The target is a putative transcriptional regulator from Clostridia.

Target sequence: MYSKTSEVKKRMQKIRMMSYFIEATQKIIEEQGFENVTIRKVSDIAGYNSATIYNYFENLEHLVFFASMKYLREYSRNLSSYTKGARNSLEKYLNIWSAFCRYSFERPQVFYTIFFDKFSCSLPDIVEQYYEIFSEELGEHKDSTLLMLQKKNIYARNKAILEDCVAEGYIRADDIDAINEMSMLIYQSLLSRVVDGQASYNADEASSKTLEYLKRILISYQVDEKVTRAFEN

Starting minibinder sequence: SDEEFLEELQRVIRENYEEEILAGFTEEQKEKFERKLEAIEKKAKEGDEDAIIQLLILKMMFGGKPLRERVLQ

Every structure and every effect on binding described here comes from computation, not from experiment.

## Round 1

Is there any binding benefit from combining p.Lys59Arg, p.Phe62Thr and p.Arg68Met in the binder?

Prediction: None. The combination is a liability, and the starting design stays.

In the binder's third helix, Arg59 keeps the salt bridge to target Glu23, but Thr62 loses the phenylalanine's packing against target Arg73 and Tyr130. In the fourth helix, Met68 trades a hydrogen bond to the backbone of target Ala46 for broader packing. The binder also shifts position, and no single mutation can be blamed.

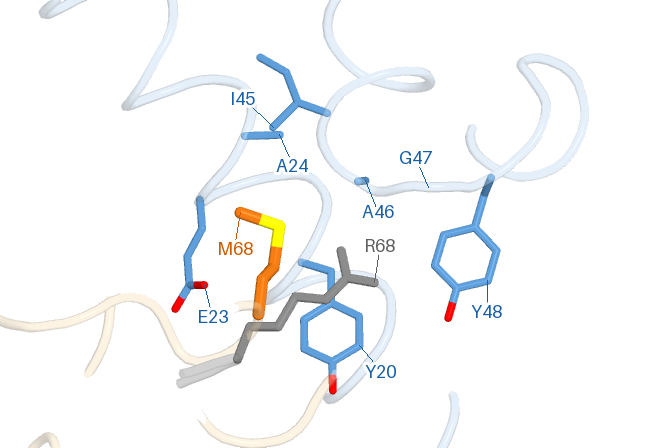
Binder p.Arg68Met near target Tyr20, Glu23 and Ala46, with the old side chain gray, the new one orange and target residues blue. Here and below, any dashes link polar atoms that lie close in one sampled model; the text follows the consensus of the predictions, so the two can differ.

## Round 2

Would the p.Ile52Leu variant bind the target less well than the best design so far?

Prediction: No, it would bind better, and Leu52 is carried forward.

Ile52, in the binder's third helix, rests against target Met12 and Ile15. Leucine keeps both contacts and also reaches target Arg11. It is similarly hydrophobic but branches farther from the backbone, so the gain probably comes from a better fit to this patch.

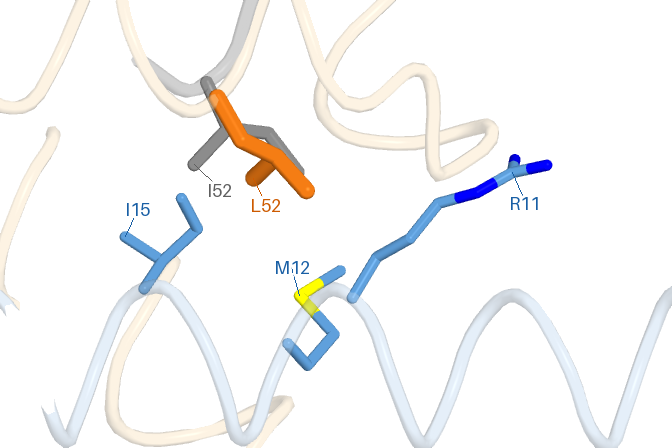
Binder p.Ile52Leu beside target Arg11, Met12 and Ile15.

## Round 3

Does p.Val71Leu strengthen binding to the target?

Prediction: No, binding stays about the same, and Val71 remains.

Val71, in the binder's fourth helix, has no lasting contact with the target. The longer leucine only grazes target Tyr20, probably burying too little surface to matter.

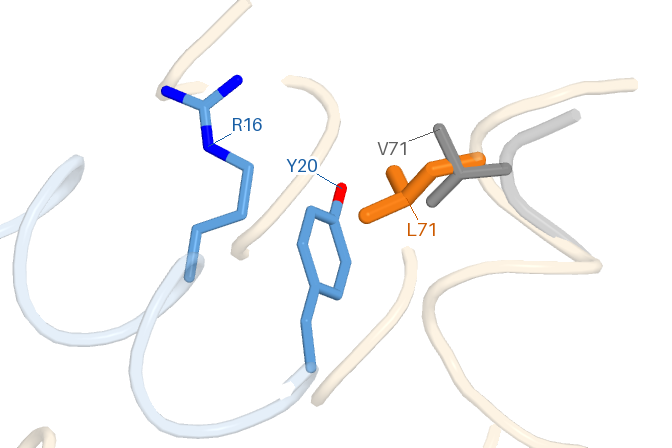
Binder p.Val71Leu with target Arg16 and Tyr20.

## Round 4

Do p.Lys32Thr, p.Glu49Arg and p.Leu67Gln make this a better binder?

Prediction: No, a far worse one, and all three are dropped.

Beforehand, binder Lys32 lies against target Ile133, binder Glu49 forms a salt bridge with target Lys14, and the backbone of binder Leu67 hydrogen-bonds to target Glu23. The variant cannot be placed reliably on the target, so its contacts are unknown. An arginine facing target Arg11 and Lys14 could be repelled, but that mutation is not tested alone.

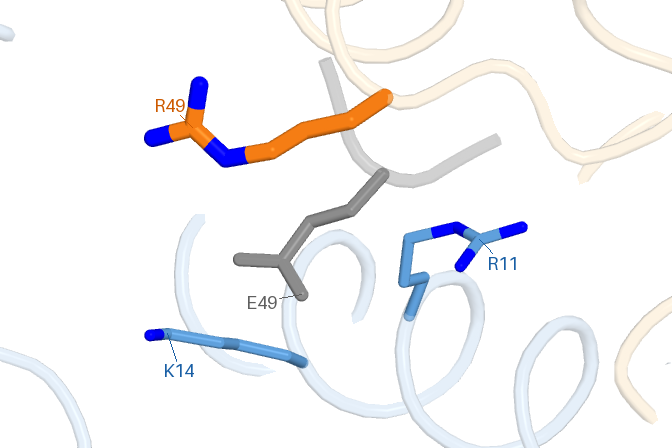
Binder p.Glu49Arg with target Arg11 and Lys14.

## Round 5

Would p.Leu52Ile, p.Lys59Arg and p.Phe62Leu leave the binder binding any differently from the best design so far?

Prediction: Yes, far more weakly. None is kept.

All three sit in the binder's third helix. Ile52 gives up the contact with target Arg11, undoing round 2, while Leu62 only brushes target Arg73 and Tyr130, where the phenylalanine ring rests. Arg59 still pairs with target Glu23. Thinner packing at two sites, along with a shift in the binder's position, may explain the large loss.

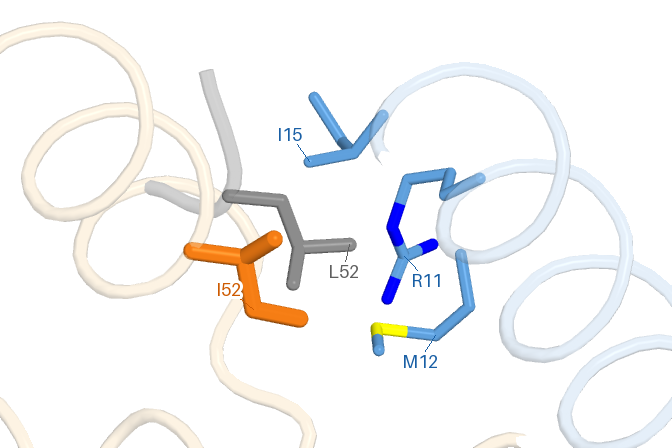
Binder p.Leu52Ile beside target Arg11, Met12 and Ile15.

## Round 6

Does p.Asp50Lys bring any binding benefit?

Prediction: No benefit, no harm. Asp50 stays.

Asp50, in the binder's third helix, has no stable partner here. Lysine lies against target Gln129 and forms a salt bridge with target Glu132. However, the bridge from binder Glu20 to target Arg73 disappears along with some packing, so gains and losses may cancel.

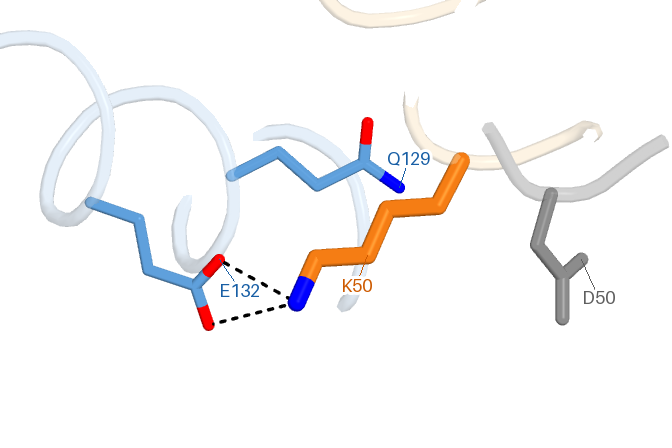
Binder p.Asp50Lys with target Gln129 and Glu132.

## Round 7

Would a variant with p.Leu6Trp, p.Gln54Trp and p.Leu56Tyr bind less well than the best design so far?

Prediction: Yes, far less well, and it is discarded.

Binder Leu6 touches target Met12, binder Gln54 hydrogen-bonds to the backbone of target Ile126, and binder Leu56 fits against target Ile15, Ser19 and Ile22. With large aromatic rings at all three sites, no trustworthy bound arrangement emerges. Crowding is a plausible cause, though it cannot be traced to one ring.

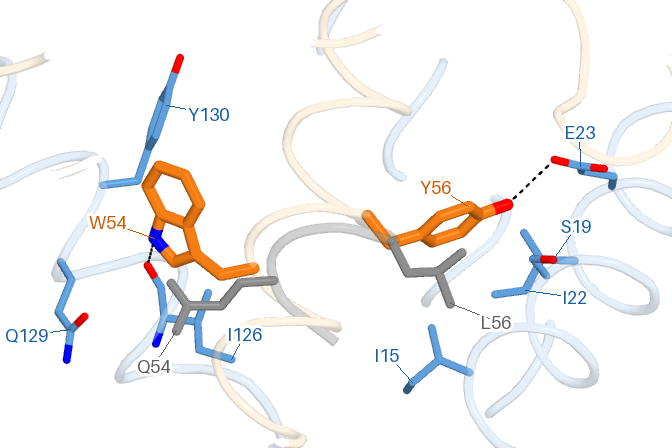
Binder p.Leu56Tyr and p.Gln54Trp among target Ile15, Ser19, Ile22 and Ile126.

## Round 8

Does p.Glu19Pro strengthen the binder's hold on the target?

Prediction: No, binding is about the same, and Glu19 is retained.

Glu19, in the binder's first helix, only skims target Arg77, and proline makes no lasting contact. The binder shifts, perhaps because proline disturbs the helix. Its Glu20 loses salt bridges to target Arg73 and Arg77, while the backbones of its Ile21 and Ala23 gain hydrogen bonds to those arginines, apparently an even exchange.

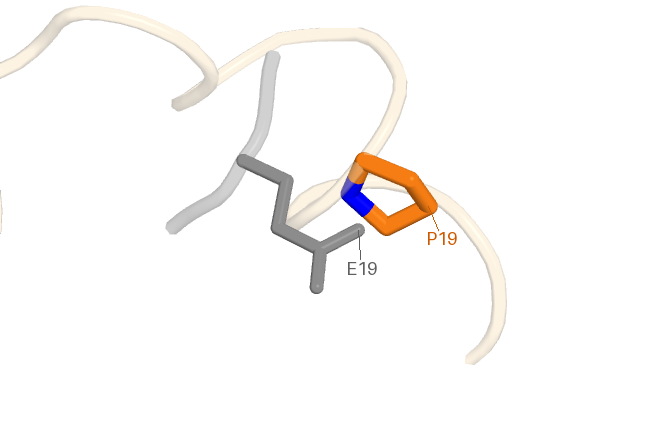
Binder p.Glu19Pro, with no target residue near enough to draw.

## Round 9

Does p.Ser1Glu make this a better binder?

Prediction: No, it is no different, so Ser1 stays.

The binder's first residue lies just within reach of target Arg16. Glutamate could in principle pair with that arginine, but it forms no persistent contact, possibly because the chain end is mobile.

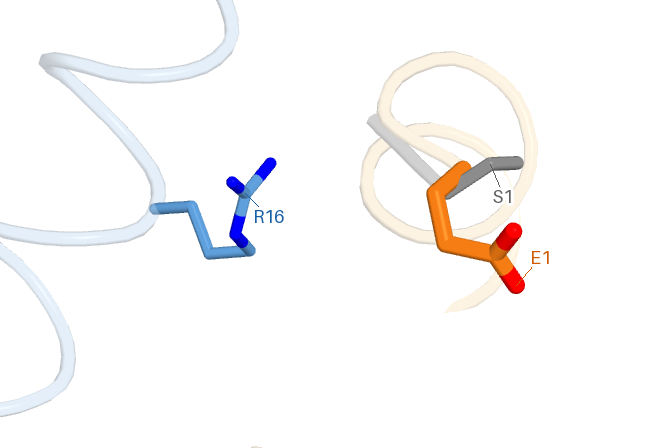
Binder p.Ser1Glu near target Arg16.

## Round 10

Would p.Asp2Ser, p.Leu56Tyr and p.Phe62Leu change binding relative to the best design so far?

Prediction: Yes, it would be far weaker. The set is rejected.

The mutations remove the charge that pairs binder Asp2 with target Arg16, enlarge binder Leu56 beside target Ser19, and take away the ring that binder Phe62 lays against target Tyr130. The resulting complex is too uncertain to read contacts from. Tyr56 also features in round 7, which makes it a suspect without isolating its effect.

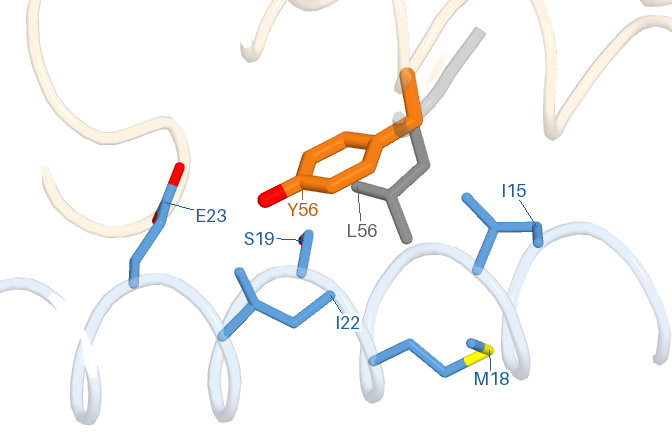
Binder p.Leu56Tyr among target Ile15, Met18, Ser19 and Ile22.

## Round 11

Is there any binding benefit from p.Phe25Tyr, p.Met60Ile and p.Phe62Ala together?

Prediction: Yes, there is a benefit. All three join Leu52 in the best design so far.

In the loop after the binder's first helix, Phe25 rests on target Tyr130, Ile133 and Phe134, whereas Tyr25, with its added hydroxyl, hydrogen-bonds to target Glu137. Binder Ile60 keeps the methionine's contact with target Ile22 and exchanges target Ser19, Glu23 and Gln26 for Phe66, a natural partner for a hydrophobic side chain. Binder Ala62 gives up the packing against target Arg73 and Tyr130.

The binder settles into a new position, where backbone hydrogen bonds to target Arg73 and Arg77 replace the salt bridges from its Glu20. A similar exchange brings no gain in round 8, so the new side chains probably matter, though their shares cannot be separated.

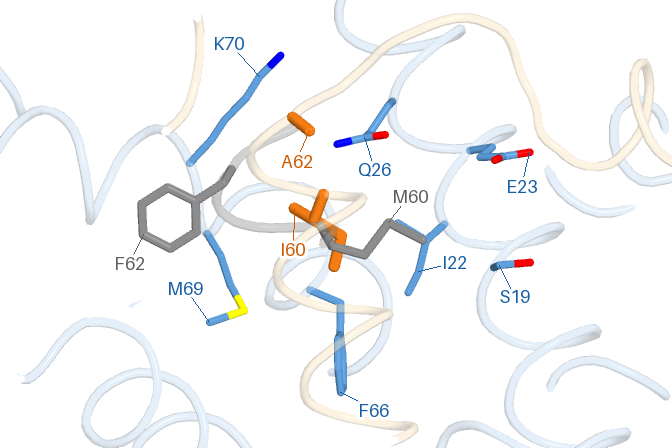
Binder p.Met60Ile and p.Phe62Ala with target Ile22, Gln26, Phe66 and Met69.

## Round 12

Would the p.Ile53Phe variant bind less well than the best design so far?

Prediction: No, about as well. Ile53 is kept.

In the binder's third helix, Ile53 touches target Gln129, and phenylalanine also reaches target Ile15, Phe66 and Ile126. Meanwhile, binder Leu56 loses target Phe66 and binder Ile57 loses target Tyr130. The ring seems to redistribute packing without improving it.

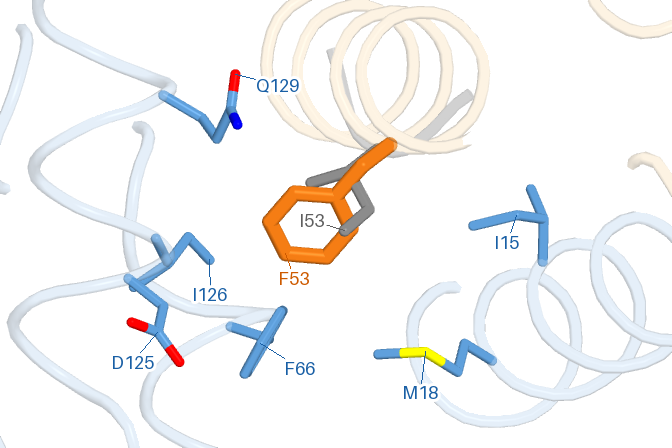
Binder p.Ile53Phe among target Ile15, Phe66, Ile126 and Gln129.

## Round 13

Does p.Leu72Lys strengthen binding?

Prediction: No, binding stays much the same, and the mutation is set aside.

Neither leucine nor lysine engages the target from this spot in the binder's fourth helix, which probably explains why the added charge makes no difference.

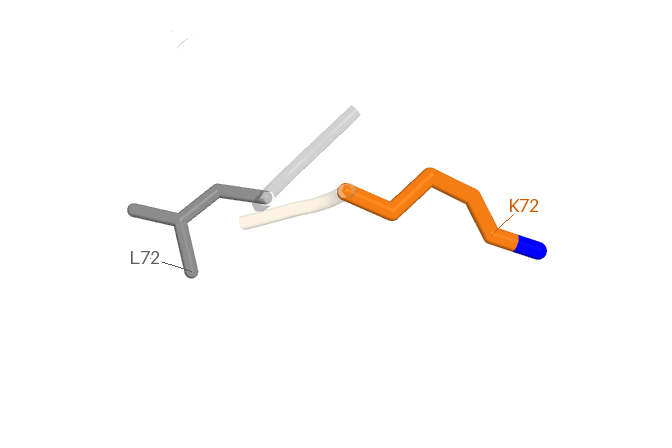
Binder p.Leu72Lys, with no target residue close enough to show.

## Round 14

Do p.Lys36Arg, p.Arg68Ile and p.Leu72Lys yield a better binder?

Prediction: No, an equivalent one, and none is adopted.

In the binder's second helix, Arg36 keeps the lysine's hydrogen bonds to target Ile133 and Ser135, loses the one to target Glu132 and gains a salt bridge to target Glu136. Binder Lys32 loses its own bridge to that same Glu136, suggesting a simple handover. Binder Ile68 still rests on target Tyr20 and Ala46 without the arginine's hydrogen bond, and binder Lys72 again finds no partner.

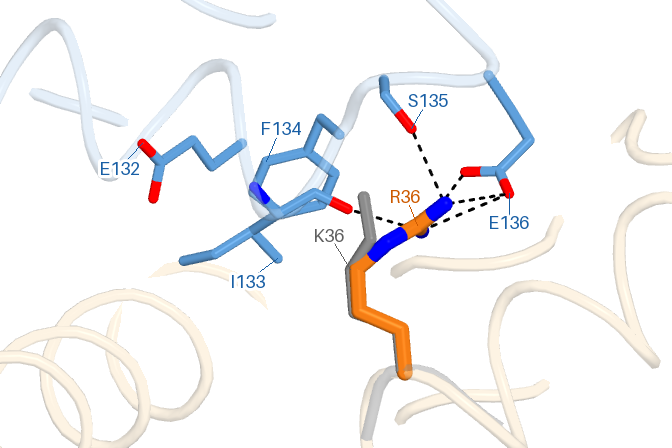
Binder p.Lys36Arg beside target Glu132, Ile133, Ser135 and Glu136.

## Round 15

Would p.Val12Thr, p.Ile60Ala and p.Ala62Ile leave binding any different from that of the best design so far?

Prediction: No, essentially no different. The design is left unchanged.

Binder positions 12 and 62 make no regular target contact before or after. Binder Ala60 loses the packing against target Ile22 and Phe66, while its backbone hydrogen-bonds to target Gln26. This tolerance cautions against crediting Ile60 alone for round 11.

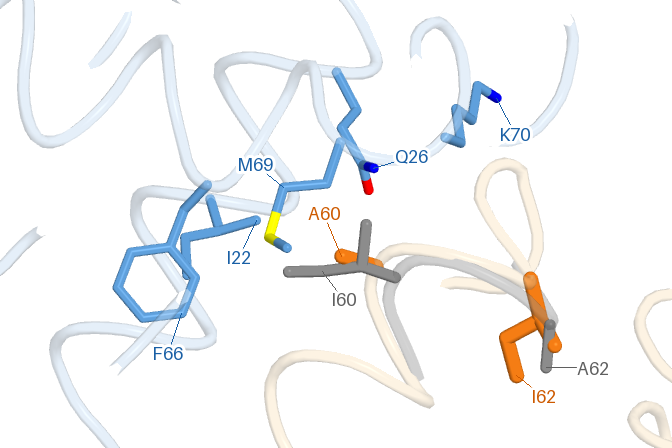
Binder p.Ile60Ala and p.Ala62Ile with target Ile22, Gln26 and Phe66.

## Round 16

Does p.Asp50Lys offer any binding benefit now that the binder sits differently?

Prediction: Neither benefit nor harm, so Asp50 remains.

Binder Asp50 now hydrogen-bonds to target Gln129. Lysine stays against that residue but swaps the hydrogen bond for a salt bridge to target Glu132. One polar interaction replaces another, plausibly at similar value.

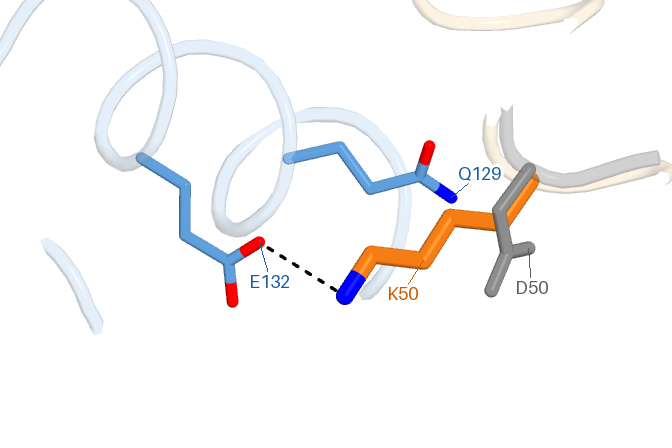
Binder p.Asp50Lys beside target Gln129 and Glu132.

## Round 17

Would the p.Lys59Phe variant bind less well than the best design so far?

Prediction: No, about equally well. Lys59 stays.

Binder Lys59 forms a salt bridge with target Glu23, whereas phenylalanine lies against target Ser19 and Glu23. Binder Arg70 takes over the salt bridge, which may cushion the loss of the charge.

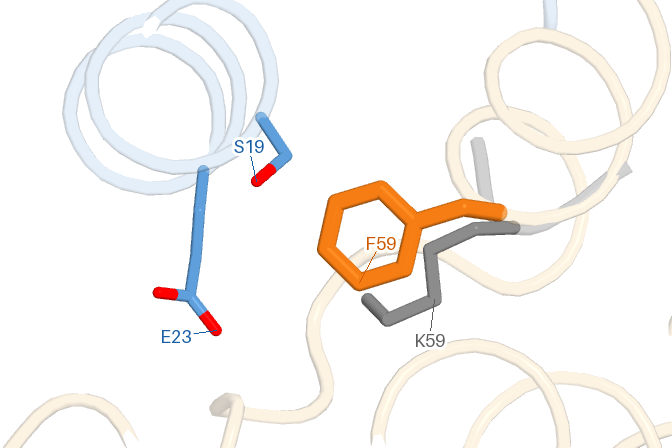
Binder p.Lys59Phe with target Ser19 and Glu23.

## Round 18

Do p.Leu52Glu, p.Ile57Leu and p.Leu67Met strengthen binding to the target?

Prediction: No, binding gets far weaker, and all three are dropped.

Binder Glu52 gains a salt bridge to target Arg11 but loses target Ile15 and puts a charge beside target Met12. Binder Leu57 exchanges target Tyr130 for Ile126, while binder Met67 preserves the contacts with target Glu23. Charge on a hydrophobic patch is a likely cost, given the sensitivity of position 52 in round 2, but the other mutations may contribute.

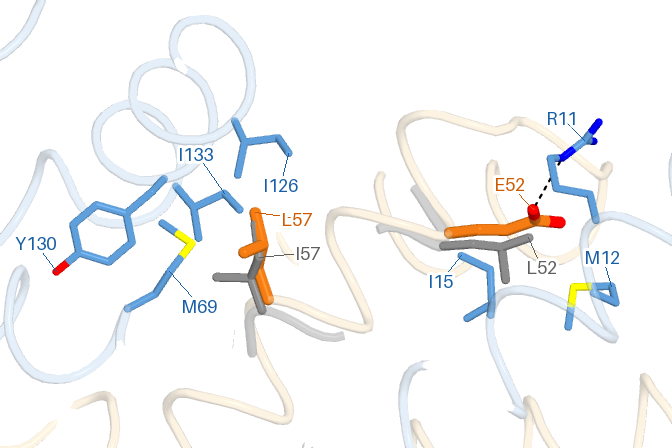
Binder p.Ile57Leu and p.Leu52Glu with target Arg11, Met12, Ile15, Ile126 and Tyr130.

## What this target wants

The best design overall carries p.Phe25Tyr, p.Ile52Leu, p.Met60Ile and p.Phe62Ala. It is predicted to bind far better than the starting design, and its interface is modelled with confidence.

Final sequence: SDEEFLEELQRVIRENYEEEILAGYTEEQKEKFERKLEAIEKKAKEGDEDALIQLLILKIMAGGKPLRERVLQ

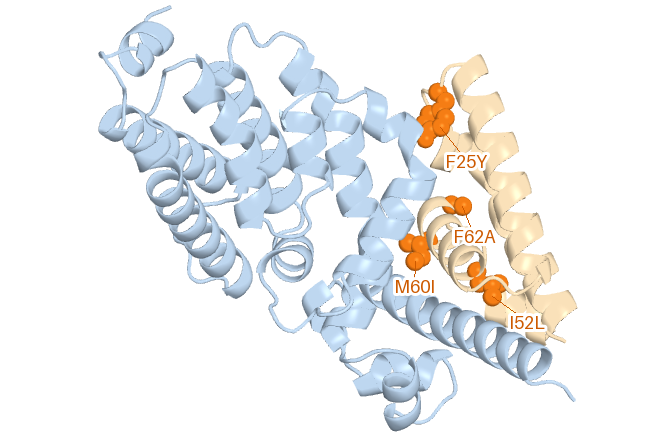
The final complex, with the target pale blue, the binder pale orange and the mutated side chains as orange spheres.

The predictions favor a hydrophobic face on the binder's third helix. Leu52, against target Arg11, Met12 and Ile15, is the only gain traced to a single mutation. Binder Leu56 and Ile60 cover target Ile22 and Phe66, while binder Ile57 and Met61 cover target Met69 and Tyr130. Binder Tyr25, which hydrogen-bonds to target Glu137, is favored as a set with Ile60 and Ala62.

Around this core, the favored design matches charges: binder Asp2 and Glu49 meet target Arg16 and Lys14, and binder Lys32 and Lys59 meet target Glu136 and Glu23. New salt bridges and changes near the binder's ends bring no predicted gain.

The predictions argue against a charge at binder position 52, a positive residue at 49 and bulky rings at 6, 54 and especially 56, although each of these warnings rests on mutations made in combination.